# Changes to an antibody Fv against an AsnC family transcriptional regulator

Target, an AsnC family transcriptional regulator from Chloroflexota: MERPMTVRAYQLVDTAPGSEISILETKLSAIKGTRMVDAVTGPHDIICLVEVGELADLAAYQNAVHNVKGVTRTMTCVVLQG

Starting heavy chain (HC) and light chain (LC), each numbered sequentially: VH: EVQLVESGGGLVKPGGSLKLSCTASGFTFSNHGMSWVRQTPEKRLEWVAFISSNGSQKYYPDTVKGRFTISRDNAENTLYLQMSSLKSEDTAIYYCARERAFALDYWGLGTTLTVSS VL: DIQMTQSPSSLSASLGGRVTITCKASQDVVLLLAWYQHKPGKGPRLLIHYGSTLQPGIPSRFSGSGSGRDYSFSISNLEPEDVATYYCLQNLKLASFGAGTKLELK

This is the structural model for those sequences.
């Protein structure tokens, strides 16, 4: 089976004070396109590795993440293809 | 224009197997996730399988998990559903549907499976 | 699994009138909710996605609203071609449909 081109991205997520990170990880993992979800140190609280078929899917993914209760800010870093 | 054409439906006895096909045209097939959805005789719609654009992610509800396998051939623009251990409850019209932005935006006309002794 | 409770199961309404259909999810579906029209002998037709976004080519007399677990769909200025069955779909990872609403004209 030949692997087609996809859009890969890192979804950076900030959470509200007092949020239970494990619950947020579960909710984010339930969204199509999520490949990995990790709680991280540094300026953001959660990073998702995302793979979808096209940019329209990625935009919809970001909107869905933003609507998860406890998520306060999101940033999408699209993987540059070389 | 987007077209999805299902085929392979028919009459099968309980315990049997059948493979459905869906041929896609009018869009870049390899850019889209795809689903199979069935309509039961009671007129309920039931999602039965999803496959991601490159085939790396596949999802099934518990009702069909272990019995149905979704697959795709992106070179031939074709989606498949391999069904085994068929039950009378699997009797339905099976639709092929394209996913875009978390919606099933185009559907075929369906192919009918009847599971009957 | 996320259960979708769709109400009512059937409706009868007059030409030019307005109807409203609701779907309630057992969990938050984060606006990943769509509305479909289905007529016998055809594939379902996407009307609205992301809770309220109207698909291109769909008349503006169709509308959707809601968030979280609670969503509504309305048709205004009812026309004969609106006779159909309508379904909601939540489309997280493991998708599920509402039971459907059959719309008839008086």
């Amino acid at each position: 089976m030949e692997r087609p081109m996809t859009v890969r991205a890192y979804q950076l997520v900030d959470t509200a004070p007092g949020s239970e990170i494990s619950i947020l990880e579960t909710k984010l993992s339930a969204i199509k396109g999520t490949r990995m979800v990790d709680a991280v140190t540094g300026p953001h609280d959660i990073i998702c590795l995302v793979e979808v078929g096209e940019l329209a899917d990625l935009a919809a993914y970001q909107n869905a993440v933003h609507n998860v209760k406890g998520v306060t800010r999101t940033m999408t870093c699209v993987v540059l293809q070389g | 224009e987007v077209q999805l054409v299902e085929s392979g439906g028919g009459l099968v006895k309980p315990g049997g197997s059948l493979k459905l096909s869906c041929t896609a045209s009018g869009f870049t097939f390899s850019n889209h996730g795809m689903s199979w959805v069935r309509q039961t005789p009671e007129k309920r719609l039931e999602w039965v399988a999803f496959i991601s654009s490159n085939g790396s992610q596949k999802y099934y509800p518990d009702t069909v998990k272990g019995r149905f396998t979704i697959s795709r051939d992106n070179a031939e623009n074709t989606l498949y559903l391999q069904m085994s251990s068929l039950k009378s409850e699997d009797t339905a019209i099976y639709y092929c549907a394209r996913e875009r932005a978390f919606a099933l935006d185009y559907w075929g006309l369906g192919t009918t499976l009847t599971v009957s002794s | 699994d996320i259960q979708m409770t769709q109400s009512p199961s059937s409706l009868s309404a007059s030409l030019g009138g307005r109807v409203t259909i609701t779907c309630k999810a057992s969990q938050d579906v984060v606006l990943l909710l769509a509305w479909y029209q289905h007529k016998p002998g055809k594939g379902p037709r996407l009307l609205i996605h992301y809770g309220s976004t109207l698909q291109p080519g769909i008349p503006s007399r169709f509308s959707g609203s809601g968030s979280g677990r609670d969503y509504s769909f309305s048709i205004s200025n009812l026309e004969p071609e609106d006779v159909a069955t309508y379904y909601c779909l939540q489309n997280l990872k493991l998708a599920s449909f509402g039971a459907g609403t059959k719309l008839e004209l008086k």

All structures and outcomes here came from computational prediction, not measurement, and may not reflect real binding.

## Trial 1: HC Ser30Gly

HC Ser30Gly, in CDR-H1, was predicted to be neutral. The serine only grazed the target's Met5, and glycine did the same. The hydroxyl apparently contributed little at this edge of the interface, and the starting sequence remained the working design.

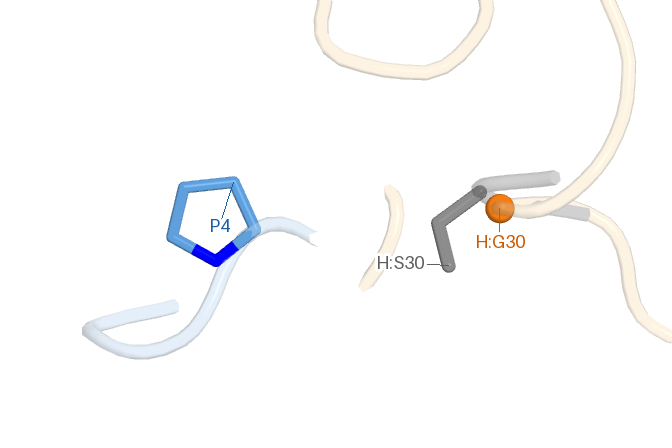
HC Ser30Gly near target Pro4, with the old side chain in gray, the new in orange and target residues in blue. Here and below, any dashes link polar atoms that lie close in one sampled model; the description keeps to bonds found in a majority of the models.

## Trial 2: LC Leu92Pro

The calculation strongly disfavored LC Leu92Pro, in CDR-L3. Leucine had rested against the target's Ala30 and Ile31 while its backbone hydrogen-bonded to Lys32. The variant could not be placed reliably on the target, so its contacts were unknown. Proline lacks an amide hydrogen and restricts the backbone, either of which could have upset this close approach. Leucine stayed.

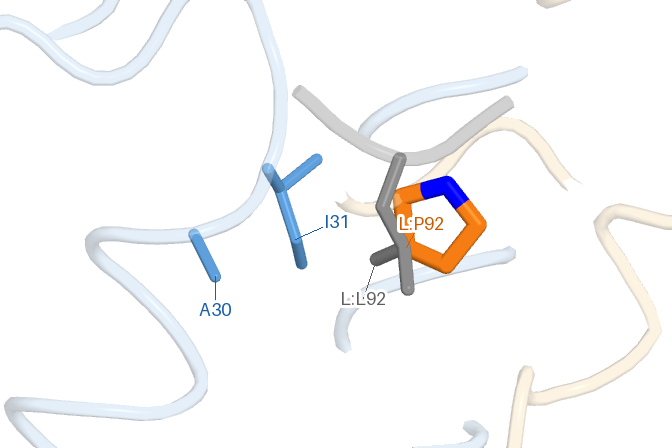
LC Leu92Pro, overlaid on the earlier pose, with target Ala30 and Ile31.

## Trial 3: LC Asn91His

LC Asn91His, also in CDR-L3, was predicted to diminish binding sharply. Asparagine had formed a hydrogen bond with the target's Lys32, and the histidine variant gave no trustworthy complex. An amide oxygen is a good acceptor for lysine. Histidine can accept a hydrogen bond too, but its bulkier ring may not have fitted the same geometry. The change was dropped.

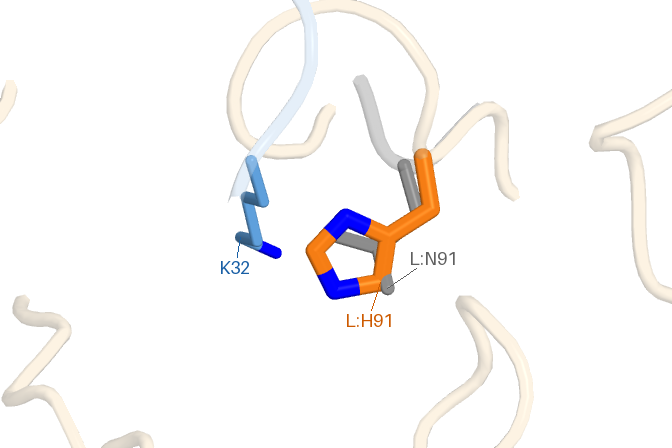
LC Asn91His, overlaid on the earlier pose, with target Lys32.

## Trial 4: HC Arg100Tyr

In CDR-H3, HC Arg100Tyr was predicted to be highly deleterious. Arginine had made a salt bridge to Glu54, in a target loop, and with tyrosine the binding mode became uncertain. A neutral aromatic ring cannot balance a carboxylate's charge, which plausibly accounted for the loss. The working design kept arginine.

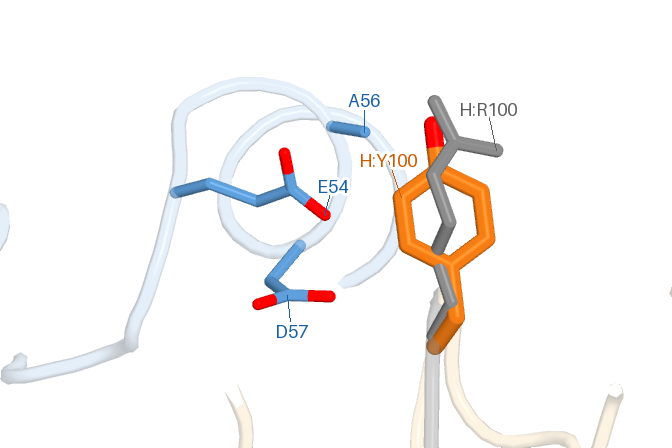
HC Arg100Tyr, overlaid on the earlier pose, with target Glu54, Ala56 and Asp57.

## Trial 5: LC Tyr50Thr

LC Tyr50Thr, in CDR-L2, was heavily disfavored by the calculation. Tyrosine had lain against Asn63 on a target helix, hydrogen-bonding to that residue's backbone and to Asn67. No dependable pose emerged with threonine. Although it retains a hydroxyl, it was probably too short to reach those partners or replace the ring's surface, and it was not adopted.

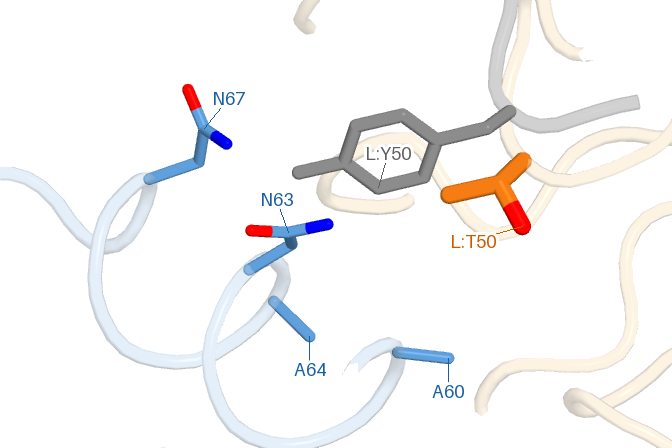
LC Tyr50Thr with target Ala60, Asn63, Ala64 and Asn67.

## Trial 6: LC Leu92Ile

LC Leu92Ile was predicted to boost binding, and the variant became the working design. Isoleucine kept the contact with the target's Ile31 and made a backbone-to-backbone hydrogen bond with Lys32, but gave up leucine's packing on Ala30. Elsewhere, HC Tyr59 settled against target Lys32 and HC Arg100 against Glu54, while LC Lys93 lost its main-chain hydrogen bond with Ala30.

Unlike proline, isoleucine preserves the amide hydrogen, and its beta-branching favors an extended backbone. That may have suited pairing with the target loop, although the gain could also have come from the shifts elsewhere.

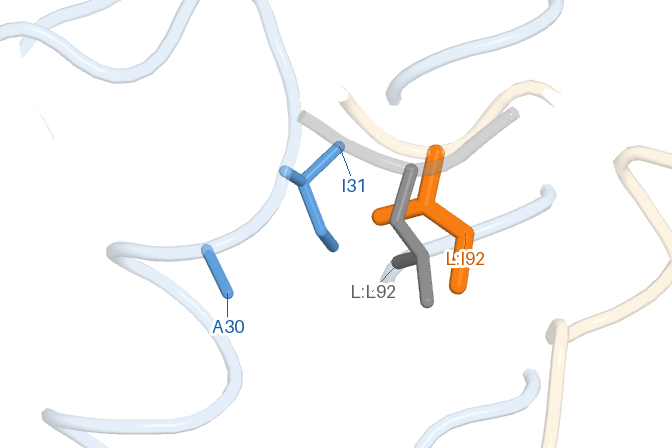
LC Leu92Ile with target Ala30 and Ile31.

## Trial 7: HC Arg100Ser

A steep drop in binding was predicted for HC Arg100Ser. In the working design, arginine packed against the target's Glu54 and Ala56 besides forming its salt bridge to Glu54. The serine variant had no well-defined placement. Since both a large and a small neutral residue had now fared badly, the missing charge looked like the common cause. Arginine was retained.

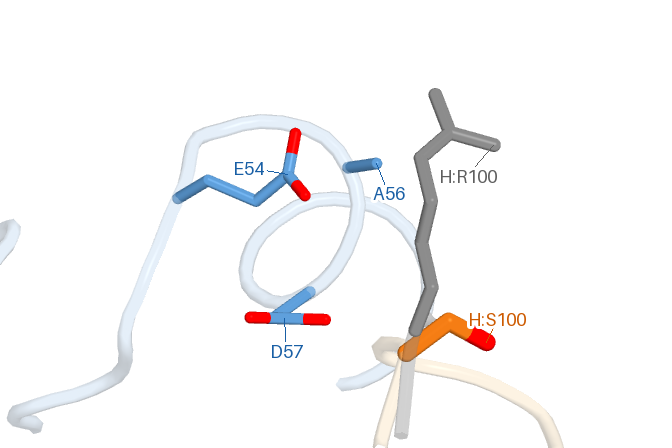
HC Arg100Ser, overlaid on the earlier pose, with target Glu54, Ala56 and Asp57.

## Trial 8: HC Phe102Leu

HC Phe102Leu, in CDR-H3, was predicted to be severely deleterious and was discarded. Phenylalanine had bridged the target's Ile31 and Lys32, in a loop, and Ala60 and Tyr61, in a helix. Leucine still reached Lys32 and Ala60, but not Ile31 or Tyr61. LC Val30 also lost its contacts with target Ala64, Asn67 and Val68.

Hydrophobicity alone was evidently insufficient. The broad ring seemed to fill the space between loop and helix, and perhaps helped seat the light chain as well.

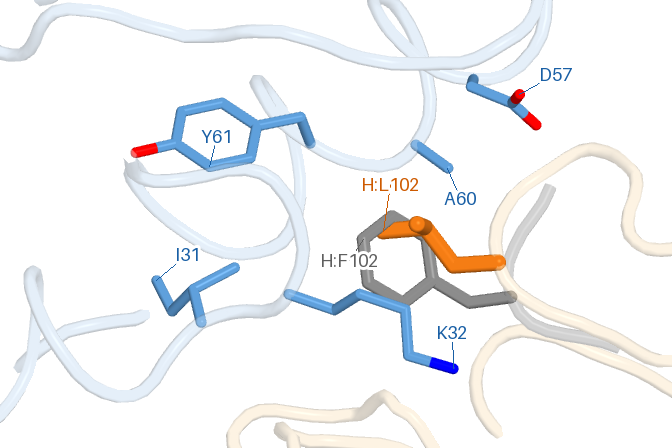
HC Phe102Leu with target Ile31, Lys32, Asp57, Ala60 and Tyr61.

## Trial 9: HC Ser53Asp

The calculation came out strongly against HC Ser53Asp, in CDR-H2. Serine had only brushed the target's Met5, Thr6 and Gly53, and aspartate brushed those and Val52. LC Tyr50 gained a hydrogen bond to the backbone of target Ala64 and LC Ile92 gained packing on Ala30, while HC Tyr59 lost its contact with Lys32.

These shifts did not explain so large a penalty. One possibility was that a carboxylate was unwelcome near the target's acidic Glu51 and Glu54. Serine stayed in place.

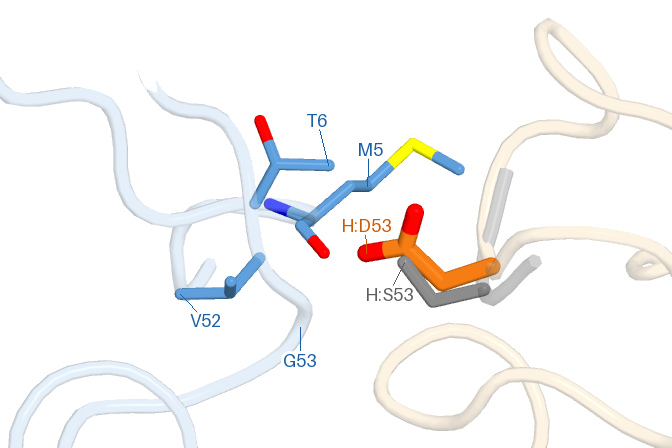
HC Ser53Asp with target Met5, Thr6, Val52 and Gly53.

## Trial 10: HC Arg100His

HC Arg100His was predicted to diminish binding greatly. Where arginine had paired with the target's Glu54 and leaned on Ala56, histidine left the model without a reliable arrangement. Though often grouped with the basic residues, histidine is mostly uncharged at neutral pH and has a shorter reach, so it probably could not sustain the salt bridge. The working design was unchanged.

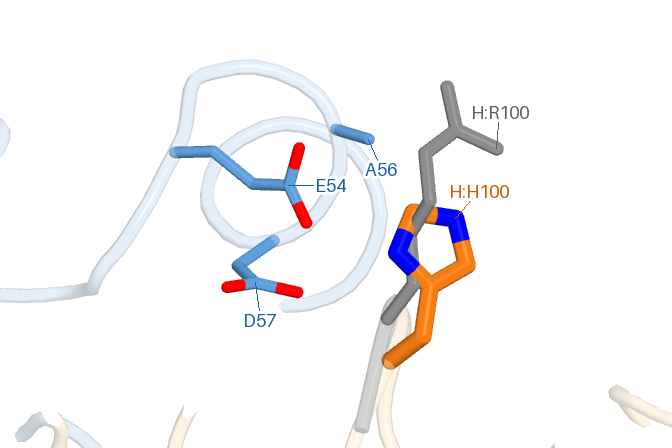
HC Arg100His with target Glu54, Ala56 and Asp57.

## Trial 11: LC Leu31Arg

LC Leu31Arg, in CDR-L1, was favored by the calculation and was carried forward. Both leucine and arginine packed against the target's Asn67, and the other difference was that HC Arg100 no longer packed on Glu54, though their salt bridge persisted. The contacts therefore offered no clear reason for the gain. A polar side chain may simply have suited this position beside an asparagine better than a hydrophobic one.

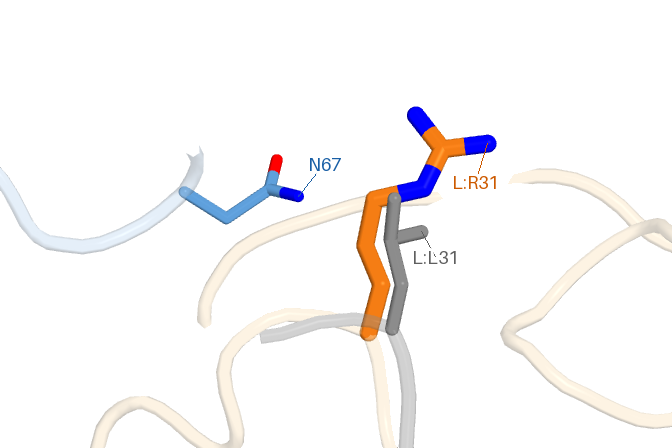
LC Leu31Arg with target Asn67.

## Trial 12: HC Arg100Thr

For HC Arg100Thr, the predicted effect was strongly deleterious. Arginine had still been supplying the salt bridge to the target's Glu54 and the packing on Ala56, whereas the threonine variant could not be positioned with any certainty. Like tyrosine, serine and histidine, threonine lacks a long, positively charged side chain, which again seemed the likeliest explanation. It was rejected.

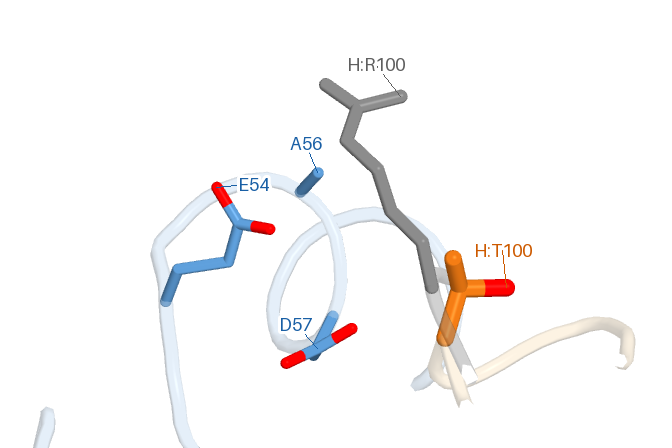
HC Arg100Thr, overlaid on the earlier pose, with target Glu54, Ala56 and Asp57.

## Trial 13: LC Arg31Asn

The calculation rated LC Arg31Asn as neutral, so the working design kept arginine. Arginine had packed against the target's Asn67, while the shorter asparagine made only a glancing contact. Neither that packing nor the positive charge appeared essential. This fitted the idea that the earlier gain came from replacing leucine with something polar, without proving it.

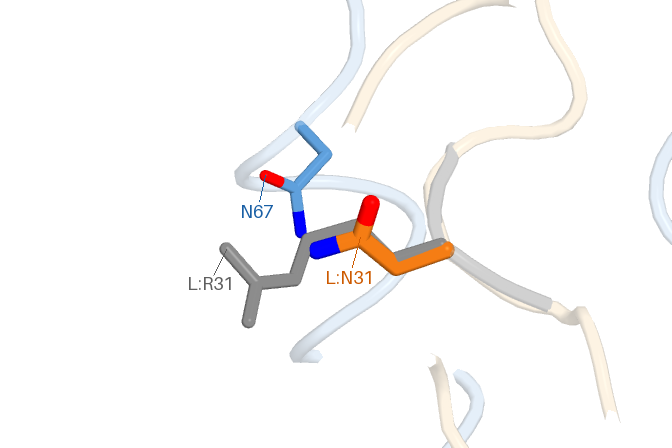
LC Arg31Asn with target Asn67.

## Trial 14: LC Val30Leu

LC Val30Leu, in CDR-L1, was predicted to be beneficial and joined the working design. Valine had covered the target's Ala64, Asn67 and Val68, around the end of a helix. Leucine held those contacts, reached across to Ile31, and gained a hydrogen bond from its backbone to Asn67. Its extra length probably let it cover more of this largely nonpolar patch, which adjoined the surface occupied by HC Phe102.

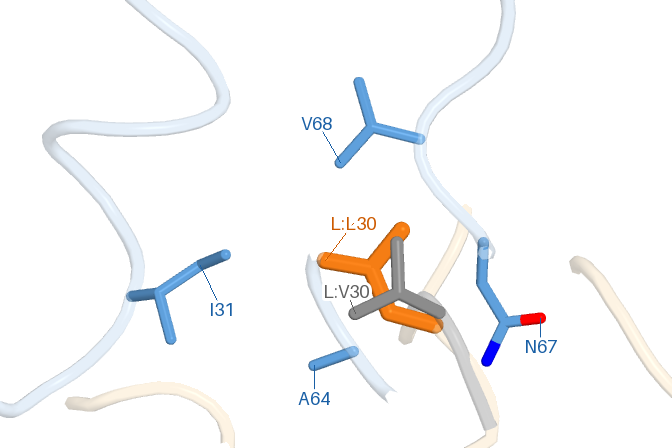
LC Val30Leu with target Ile31, Ala64, Asn67 and Val68.

## Trial 15: HC Phe50Val

HC Phe50Val, in CDR-H2, was predicted to diminish binding drastically and was not kept. Phenylalanine had lain against the target's Lys32, and the valine variant yielded no credible pose. An aromatic face can shield a lysine's aliphatic stem and interact with its charge. Valine was probably too small to do the former and had no ring for the latter.

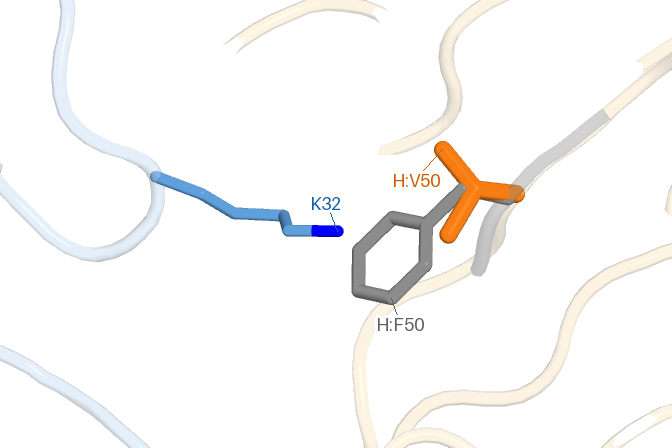
HC Phe50Val, overlaid on the earlier pose, with target Lys32.

## The resulting design

The best design combined LC Val30Leu, Leu31Arg and Leu92Ile with the original heavy chain. The calculation favored it by a wide margin over the start and modelled its interface with confidence.

Final sequences: VH: EVQLVESGGGLVKPGGSLKLSCTASGFTFSNHGMSWVRQTPEKRLEWVAFISSNGSQKYYPDTVKGRFTISRDNAENTLYLQMSSLKSEDTAIYYCARERAFALDYWGLGTTLTVSS VL: DIQMTQSPSSLSASLGGRVTITCKASQDVLRLLAWYQHKPGKGPRLLIHYGSTLQPGIPSRFSGSGSGRDYSFSISNLEPEDVATYYCLQNIKLASFGAGTKLELK

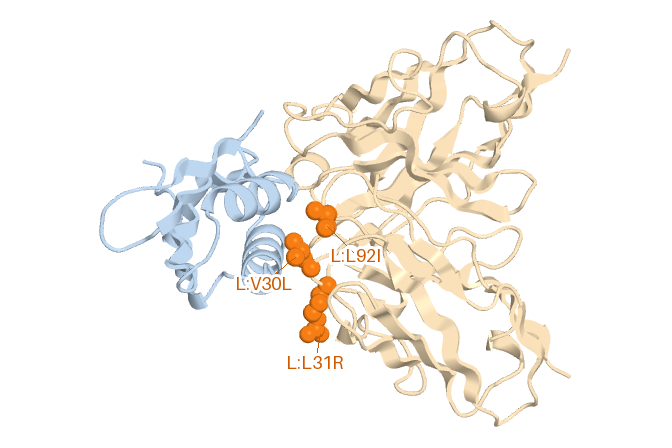
The whole final complex, with the target in pale blue, the binder in pale orange and side chains that differ from the start as orange spheres.

## What this target wants from a binder

The predictions favored surrounding the target's Lys32 with aromatic and polar partners. HC Phe50 and Tyr59 packed against it, HC Glu99 formed a salt bridge, LC Asn91 offered a hydrogen bond, and LC Ile92 paired with its backbone. HC Tyr59 and Glu99 were never varied, so their importance rested on contacts alone.

Nearby, the calculation preferred a large aromatic at HC 102 against target Ile31, Ala60 and Tyr61, and leucine over valine at LC 30 against Ile31, Ala64 and Val68. It also favored arginine at HC 100 for target Glu54, and tyrosine at LC 50 for Asn63 and Asn67. The edges were more forgiving: HC 30 tolerated glycine, and LC 31 did about equally well with arginine or asparagine.

The changes to avoid, by these predictions, were shrinking the aromatics at HC 50, HC 102 or LC 50, removing the charge at HC 100, and placing proline at LC 92, histidine at LC 91 or aspartate at HC 53.